# Mutations in a nanobody modelled against PqqD

The target was the pyrroloquinoline quinone biosynthesis peptide chaperone PqqD from Chromatiales.

Target sequence: MNDPRSCRRYGLAPGHRMQWEEAQSAWVILYPEGMIQLNESAAEILRRCDGKTSLADVIADLETSYATTGLEPDVIELVEAAAAQGWLVVV

Starting nanobody, numbered sequentially along the chain: QVQLQESGGGLVQAGGSLRLSCAASGSIYRIYSFGWYRQAPGKQRELVAHSFFGGIILYADSVKGRFTISRDNAKNTVYLQMNSLKPEDTAVYYCNALVRERGRPLQEYWGQGTQVTVSS

Modelled complex:
């Protein structure tokens, strides 16, 4: 247990929505002024940020899904970078 | 500005091997992930292999056991070792990276692609 930010819940910022875009063969974030294409790793992490799941639980699910440990610092950094960009908010 | 440059493509006979490289350059604060994607003529671009933090690696089912992704963080470079190549592996291979630049937004970058052709 290293970072108290893991108790936070992140969700998509207002006006933002994730969906699969067939023309792009990728997950995207749609918002009123445009579209942000996501690579596979970003999509796997951000899809779990549903505003109701704590970041600790997102990390645990990722660690289970990928049979690994020690993801907390990297997941927190990426999620905070996405929040700083206005893609996510703390709920 | 970040740029991705692929190299190592070419013509090879079925059963052969190639090693692709992709070097990232520019004002890089952090590279969160690298990926390899491919697109054959008339087909949608598809994931081949993806490497991101925490040692997480994903492979397309069609390449498992034949392809290996690796990265050298000191050189900001990702590699794809392709063994036991088949004609159906023929495609343009694209490097992808999720990058944070110094003082700039988190952004996805793509290389221009390198052709891999596997003859029977």
């Amino acid at each position: 247990m290293n970072d108290p930010r893991s108790c936070r819940r992140y969700g998509l910022a207002p006006g933002h929505r994730m969906q699969w875009e067939e023309a792009q063969s990728a997950w995207v974030i749609l918002y009123p002024e445009g579209m942000i294409q996501l690579n596979e790793s970003a999509a796997e992490i951000l899809r779990r940020c549903d505003g109701k799941t704590s970041l600790a639980d997102v990390i645990a699910d990722l660690e289970t899904s990928y049979a690994t440990t020690g993801l907390e610092p990297d997941v927190i950094e990426l999620v905070e970078a996405a929040a700083a960009q206005g893609w996510l908010v703390v709920v | 500005q970040v740029q991705l440059q692929e190299s190592g493509g070419g013509l090879v006979q079925a059963g052969g091997s190639l090693r692709l490289s992709c070097a990232a350059s520019g004002s890089i604060y952090r590279i969160y992930s690298f990926g390899w994607y491919r697109q054959a003529p008339g087909k949608q671009r598809e994931l081949v292999a993806h490497s991101f933090f925490g040692g997480i690696i994903l492979y397309a089912d069609s390449v498992k056991g034949r392809f290996t992704i690796s990265r050298d963080n000191a050189k900001n470079t990702v590699y794809l070792q392709m063994n036991s190549l088949k004609p159906e592996d023929t495609a343009v291979y694209y490097c992808n990276a999720l990058v944070r630049e110094r003082g700039r937004p988190l952004q996805e970058y793509w290389g221009q692609g390198t052709q891999v052709t596997v003859s029977s």

All structures and outcomes described here were predicted by computation, and none was measured.

## 1. L98→H

With L98→H included, the nanobody was predicted to underperform the working design, at this stage the starting sequence. L98, in CDR3, had rested against the target's helical A42. The mutant could not be placed reliably on the target, perhaps because a polar imidazole was a poor partner for the methyl group of alanine. Leucine was retained.

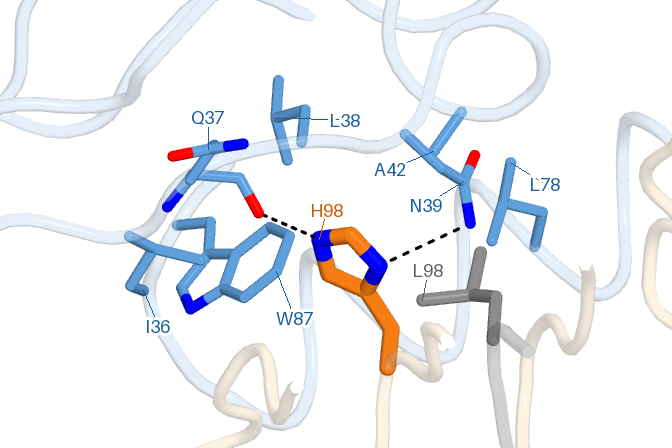
L98→H near target residues N39, A42 and L78, with the old side chain in gray, the new one in orange and the target's residues in blue. Dashes in these pictures mark polar contacts in a single prediction; a bond that most other predictions lack is treated as absent in the text.

## 2. F53→W

Binding was modelled for F53→W, which weakened it. In CDR2, F53 had lain against the target's I45, L71, D74 and V75, a mostly hydrophobic patch of helical residues. Tryptophan kept the aromatic character but gave no dependable complex, suggesting that the patch suited a single ring better than a fused pair.

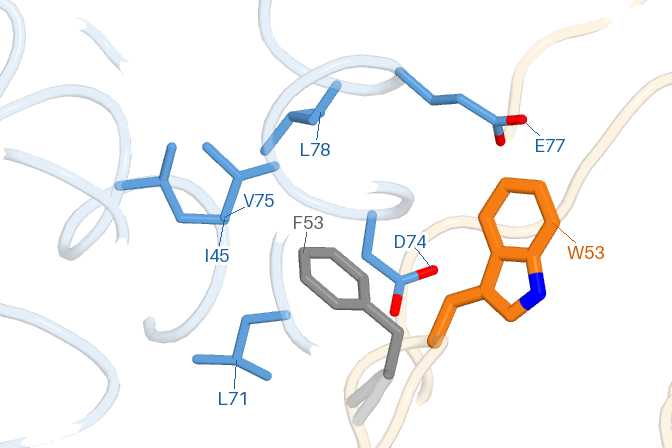
F53→W with target residues I45, L71, D74 and V75.

## 3. Y29→L

According to the prediction, Y29→L made the nanobody worse at holding the target. This CDR1 tyrosine had only grazed the target's E77, and the mutant's position was uncertain. So marginal a contact did not explain the loss, although the ring may have helped to shape the loop.

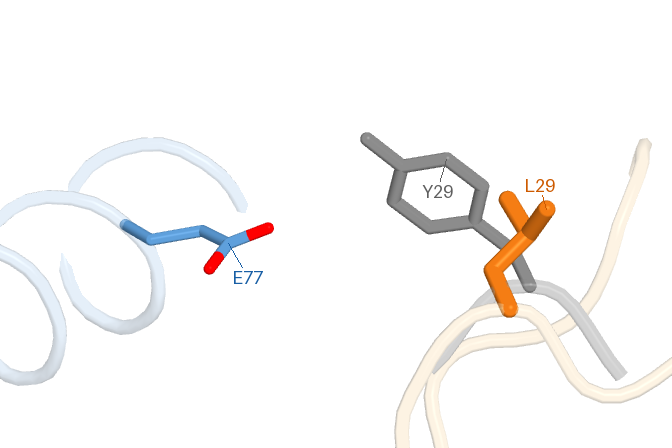
Y29→L beside target residue E77.

## 4. S33→H

S33→H appeared detrimental to predicted binding. The small hydroxyl of S33, in CDR1, had formed hydrogen bonds with the target's N39 and S41. Histidine can also form such bonds, but its ring probably needed more room than the site offered, and no reliable binding mode emerged.

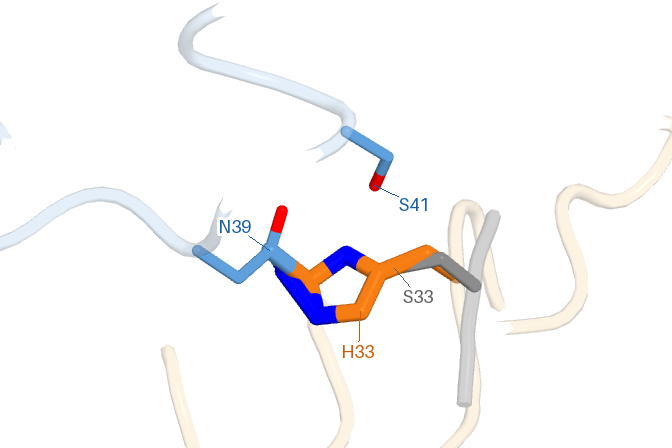
S33→H with target residues N39 and S41.

## 5. F53→P

The mutant carrying F53→P was expected to bind less well than the working design, and its placement was unresolved. Proline could hardly have covered the target's I45, L71, D74 and V75 as the phenyl ring had, and it would also have constrained the CDR2 backbone. Since both a larger and a smaller residue had fared worse, phenylalanine seemed well matched to the patch.

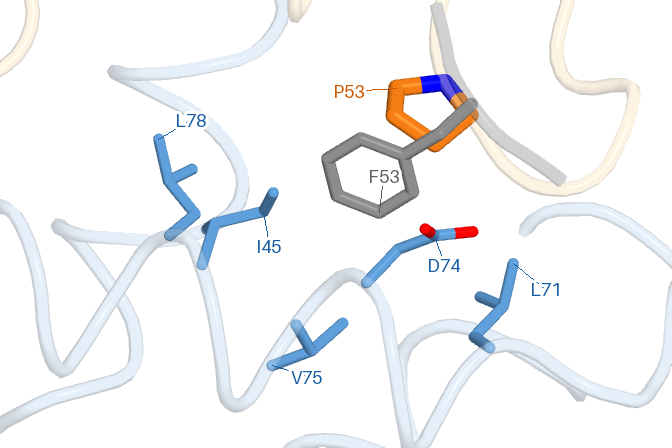
F53→P overlaid on the earlier design's pose, with target residues I45, L71, D74, V75 and L78.

## 6. E108→I

Binding was computed for E108→I, which strengthened it. The CDR3 glutamate had made only glancing contact with the target's Q37, L38 and N39, whereas isoleucine settled against L38. Elsewhere in CDR3, L98 gained contact with the target's L78, and L106 with A82. Exchanging a charge with no clear partner for a hydrophobic side chain probably let the loop sit more closely. This mutant became the working design.

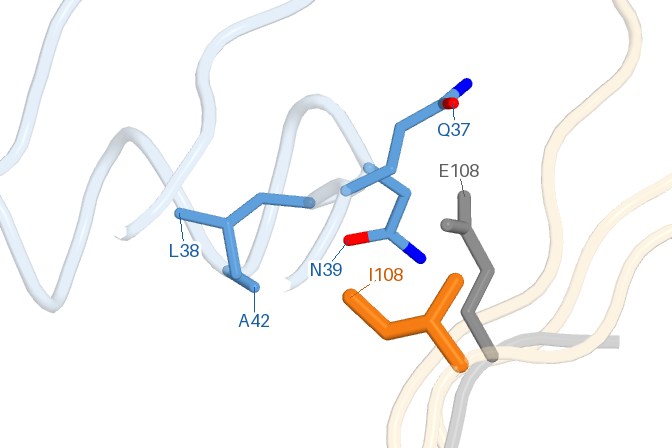
E108→I with target residues Q37, L38, N39 and A42.

## 7. L106→F

In the prediction, L106→F left the nanobody much worse at holding the target. L106, in CDR3, had nestled among the target's L78, A81, A82 and W87, while its backbone formed a hydrogen bond with Q85. The mutant had no trustworthy bound arrangement. Although phenylalanine is also hydrophobic, its broad, rigid ring may not have fitted a site that accommodated a branched aliphatic chain.

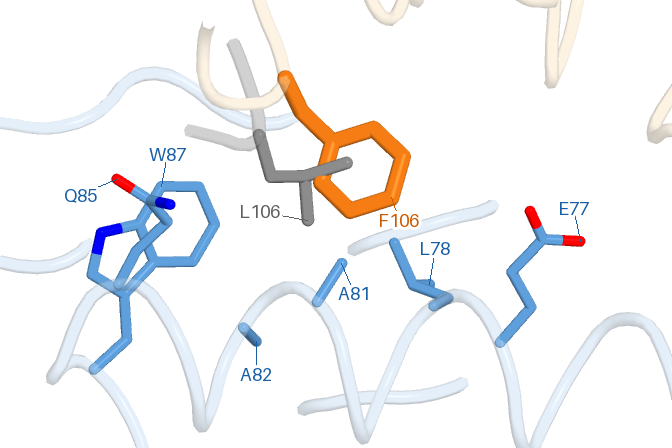
L106→F with target residues L78, A81, A82, Q85 and W87.

## 8. R102→N

R102→N appeared highly detrimental to modelled binding. R102, in CDR3, had made no persistent contact with the target, and the mutant could not be positioned with confidence. The contacts offered no explanation, though an effect on loop conformation or overall charge was possible.

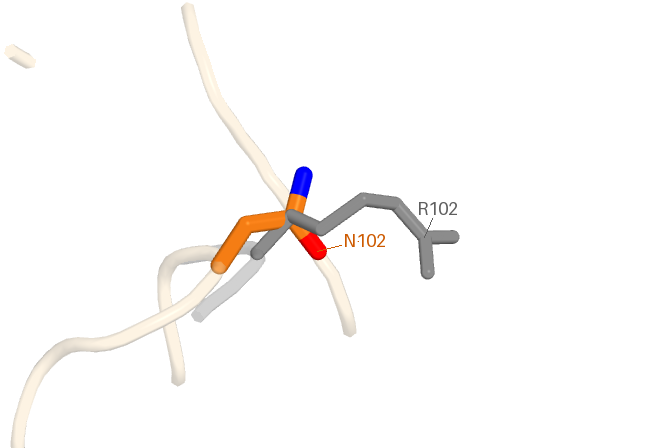
R102→N superimposed on the earlier design's pose, with no target residue near enough to be drawn.

## 9. Y32→L + L106→F

With Y32→L + L106→F, the nanobody was predicted to fall far behind the working design. Y32, in CDR1, had leaned on the target's E77 and L78, next to the hydrophobic site occupied by L106. No convincing complex was obtained. Because L106→F had caused a large loss on its own, the effect of leucine at position 32 could not be judged.

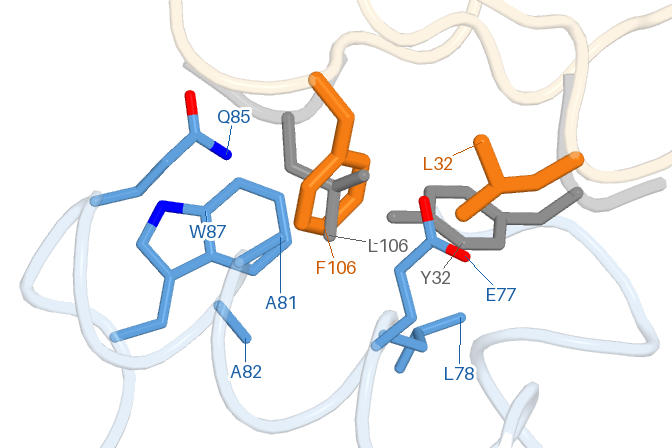
Y32→L + L106→F with target residues E77, L78, A81, A82 and W87.

## 10. L106→W

Binding was modelled for L106→W, which weakened it severely and left the binding mode undetermined. The indole was even larger than the phenyl ring tried earlier. The result supported the inference that the space bounded by the target's L78, A81, A82 and W87 was too restricted for an aromatic side chain.

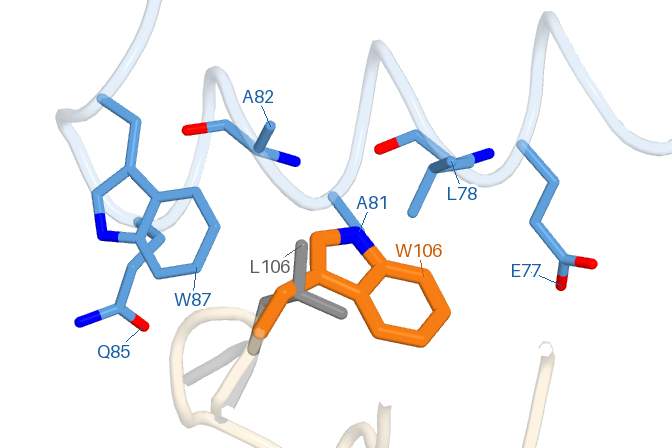
L106→W laid over the earlier design's pose, with target residues L78, A81, A82 and W87.

## 11. I56→V + L106→F

According to the prediction, I56→V + L106→F made the nanobody far worse at holding the target. I56, in CDR2, had contacted the target's Y66, T68 and L71, and valine would have offered them one carbon fewer. The mutant lacked a reliable placement, but L106→F was again sufficient to account for the loss, so little was learned about valine.

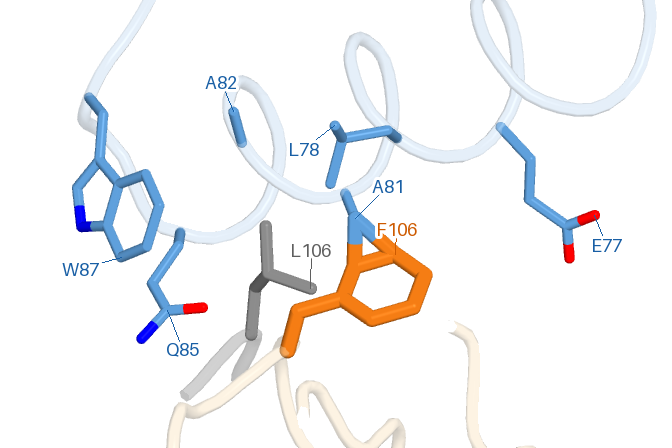
The L106→F mutation of this pair, with target residues L78, A81, A82 and W87.

## 12. R30→S + Y32→H

R30→S + Y32→H appeared very damaging to predicted binding. In CDR1, R30 had formed salt bridges with the target's D74 and E77, while Y32 had lain against E77 and L78. Serine removed the positive charge facing this acidic stretch of helix, and histidine offered a smaller, more polar ring. Either could have contributed to the loss of a well-defined complex, and neither was tested alone.

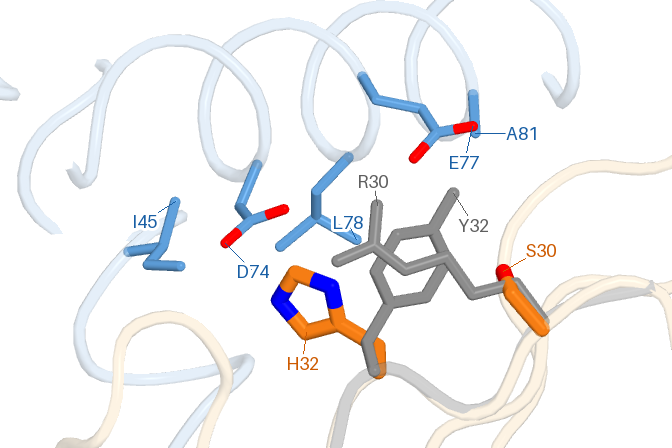
R30→S + Y32→H mapped onto the earlier design's pose, with target residues D74, E77 and L78.

## 13. S33→Y

The mutant bearing S33→Y was expected to bind far less well than the working design. Tyrosine retained a hydroxyl but held it at the end of a large ring, presumably too far out to reproduce the serine's hydrogen bonds with the target's N39 and S41. As with histidine, the model found no secure placement, consistent with a shortage of space.

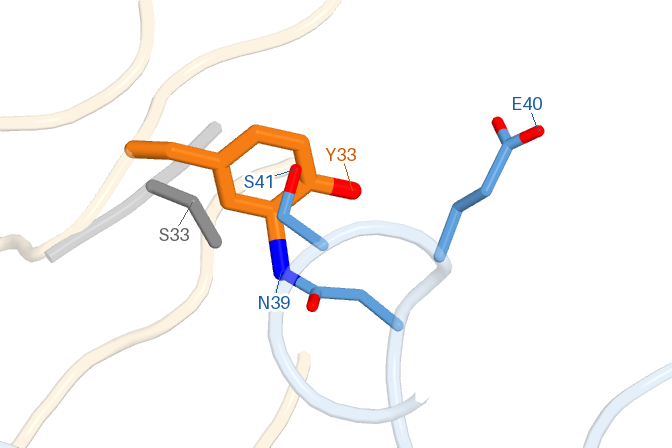
S33→Y with target residues N39, E40 and S41.

## 14. S33→V

Binding was computed for S33→V, which reduced it. Valine was much smaller than the rings tried here, but it was branched and had no hydroxyl to offer the target's N39 or S41. Its complex was also uncertain. Together, the substitutions suggested that position 33 needed both small size and hydrogen-bonding ability.

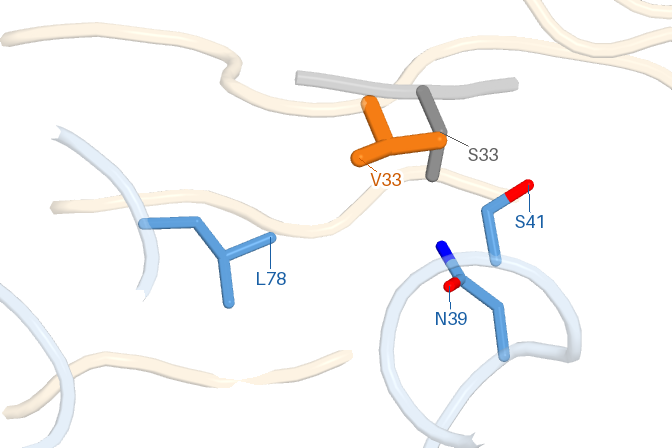
S33→V with target residues N39, S41 and L78.

## 15. N96→T + L106→I

In the prediction, N96→T + L106→I made the nanobody much better at holding the target. In the working design, N96 of CDR3 had only brushed the target's N39, whereas threonine both lay against it and formed a hydrogen bond with it. S33 lost its own bond to N39. I106 kept the leucine's contacts with the target's L78, A81, A82 and W87, and met Q85 through packing in place of the backbone hydrogen bond.

Nearby, the nanobody's P105 gained contacts with the target's A81 and A84, and I108 reached W87. A compact polar group at 96 and a differently branched aliphatic chain at 106 may have seated CDR3 more snugly, but their contributions could not be separated. Both mutations were carried into the working design.

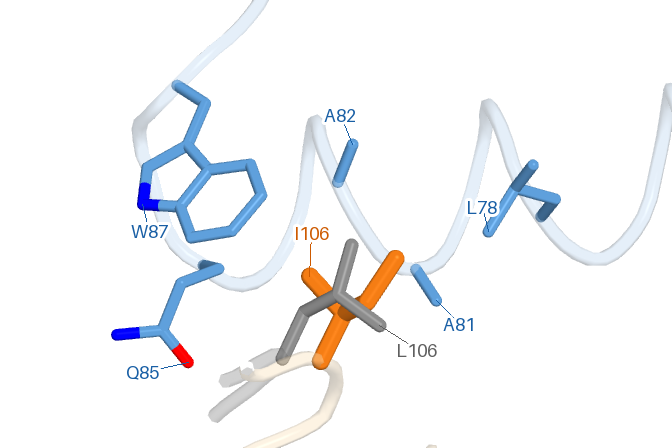
The L106→I mutation of this pair, with target residues L78, A81, A82, Q85 and W87.

## 16. I106→F

I106→F appeared strongly detrimental to modelled binding. It replaced the isoleucine lying among the target's L78, A81, A82, Q85 and W87, and no dependable complex remained. Phenylalanine had thus fared badly with either asparagine or threonine at position 96, which pointed to a poor fit of the ring itself.

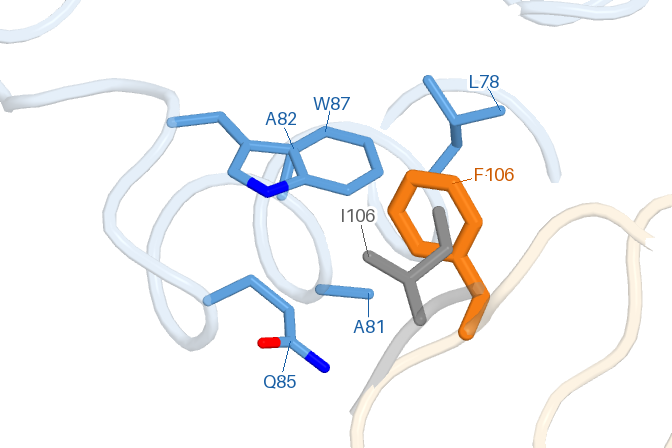
I106→F with target residues L78, A81, A82, Q85 and W87.

## 17. L58→K

With L58→K included, the nanobody was predicted to outbind the working design. L58, in CDR2, had been in contact with the target's Y66. Lysine instead lay along the target's E40 and formed a salt bridge with it, a pairing suited to its long hydrocarbon stem and charged tip, and a likely source of the gain. At the target's E77, Y32 gained a hydrogen bond while R100 lost a salt bridge. K58 was carried forward.

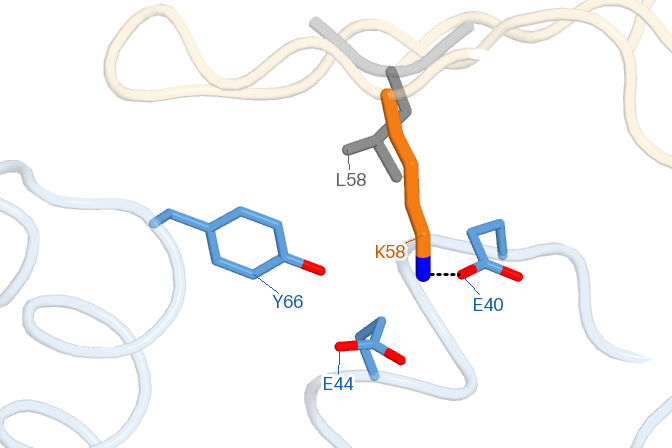
L58→K with target residues E40, E44 and Y66.

## 18. Q107→L

Binding was modelled for Q107→L, which weakened it greatly. Both glutamine and leucine at this CDR3 position made only slight contact with the target's Q85, and the nanobody's R100 regained its salt bridge with the target's E77. These contacts did not account for the decline, and glutamine was retained.

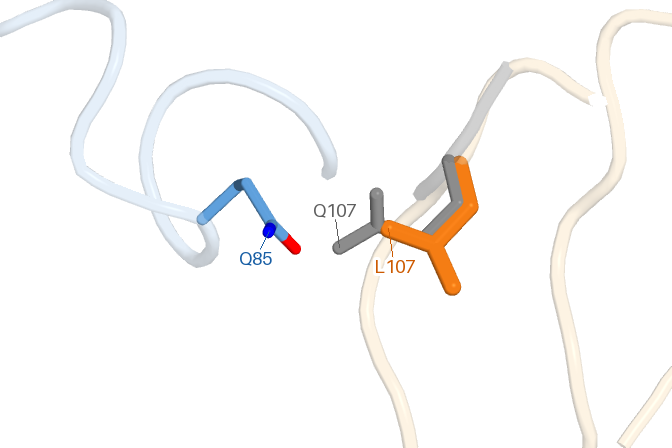
Q107→L beside target residue Q85.

## The resulting design and the target's preferences

The best design combined L58→K + N96→T + L106→I + E108→I. It had a confidently modelled interface and was predicted to bind far better than the starting nanobody.

Final sequence: QVQLQESGGGLVQAGGSLRLSCAASGSIYRIYSFGWYRQAPGKQRELVAHSFFGGIIKYADSVKGRFTISRDNAKNTVYLQMNSLKPEDTAVYYCTALVRERGRPIQIYWGQGTQVTVSS

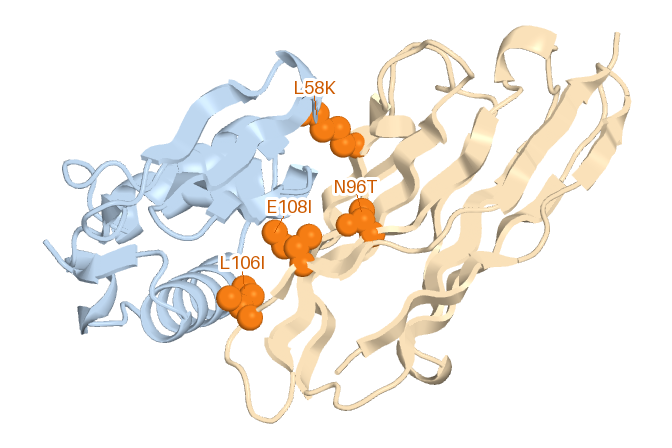
The final complex, with the target in pale blue, the nanobody in pale orange and the side chains that differ from the start as orange spheres.

The predictions favored aliphatic CDR3 side chains against the target's hydrophobic surface: L98 against A42 and L78, I106 against L78, A81, A82 and W87, and I108 against L38, A42 and W87. In CDR2, they favored phenylalanine at 53 for the patch around the target's I45, L71 and V75, with I56 covering Y66, T68 and L71 alongside it.

Around the target's N39 and S41, the preferred residues were small and hydroxyl-bearing, namely S33 and T96, although threonine was only tested together with I106. Acidic target residues were met by positive charges, with K58 paired to E40 and R30 to D74 and E77, the latter also bonded by Y32. The nanobody's Y37, Q44, L47, H50, F52, P105 and W110 made further contacts but were never varied.

The predictions disfavored aromatic rings at 106, bulky or nonpolar residues at 33, tryptophan or proline at 53, histidine at 98, glutamate at 108, and the joint replacement of R30 and Y32. They also favored keeping Y29, R102 and Q107, whose replacements lowered predicted binding even though these residues made little or no contact with the target.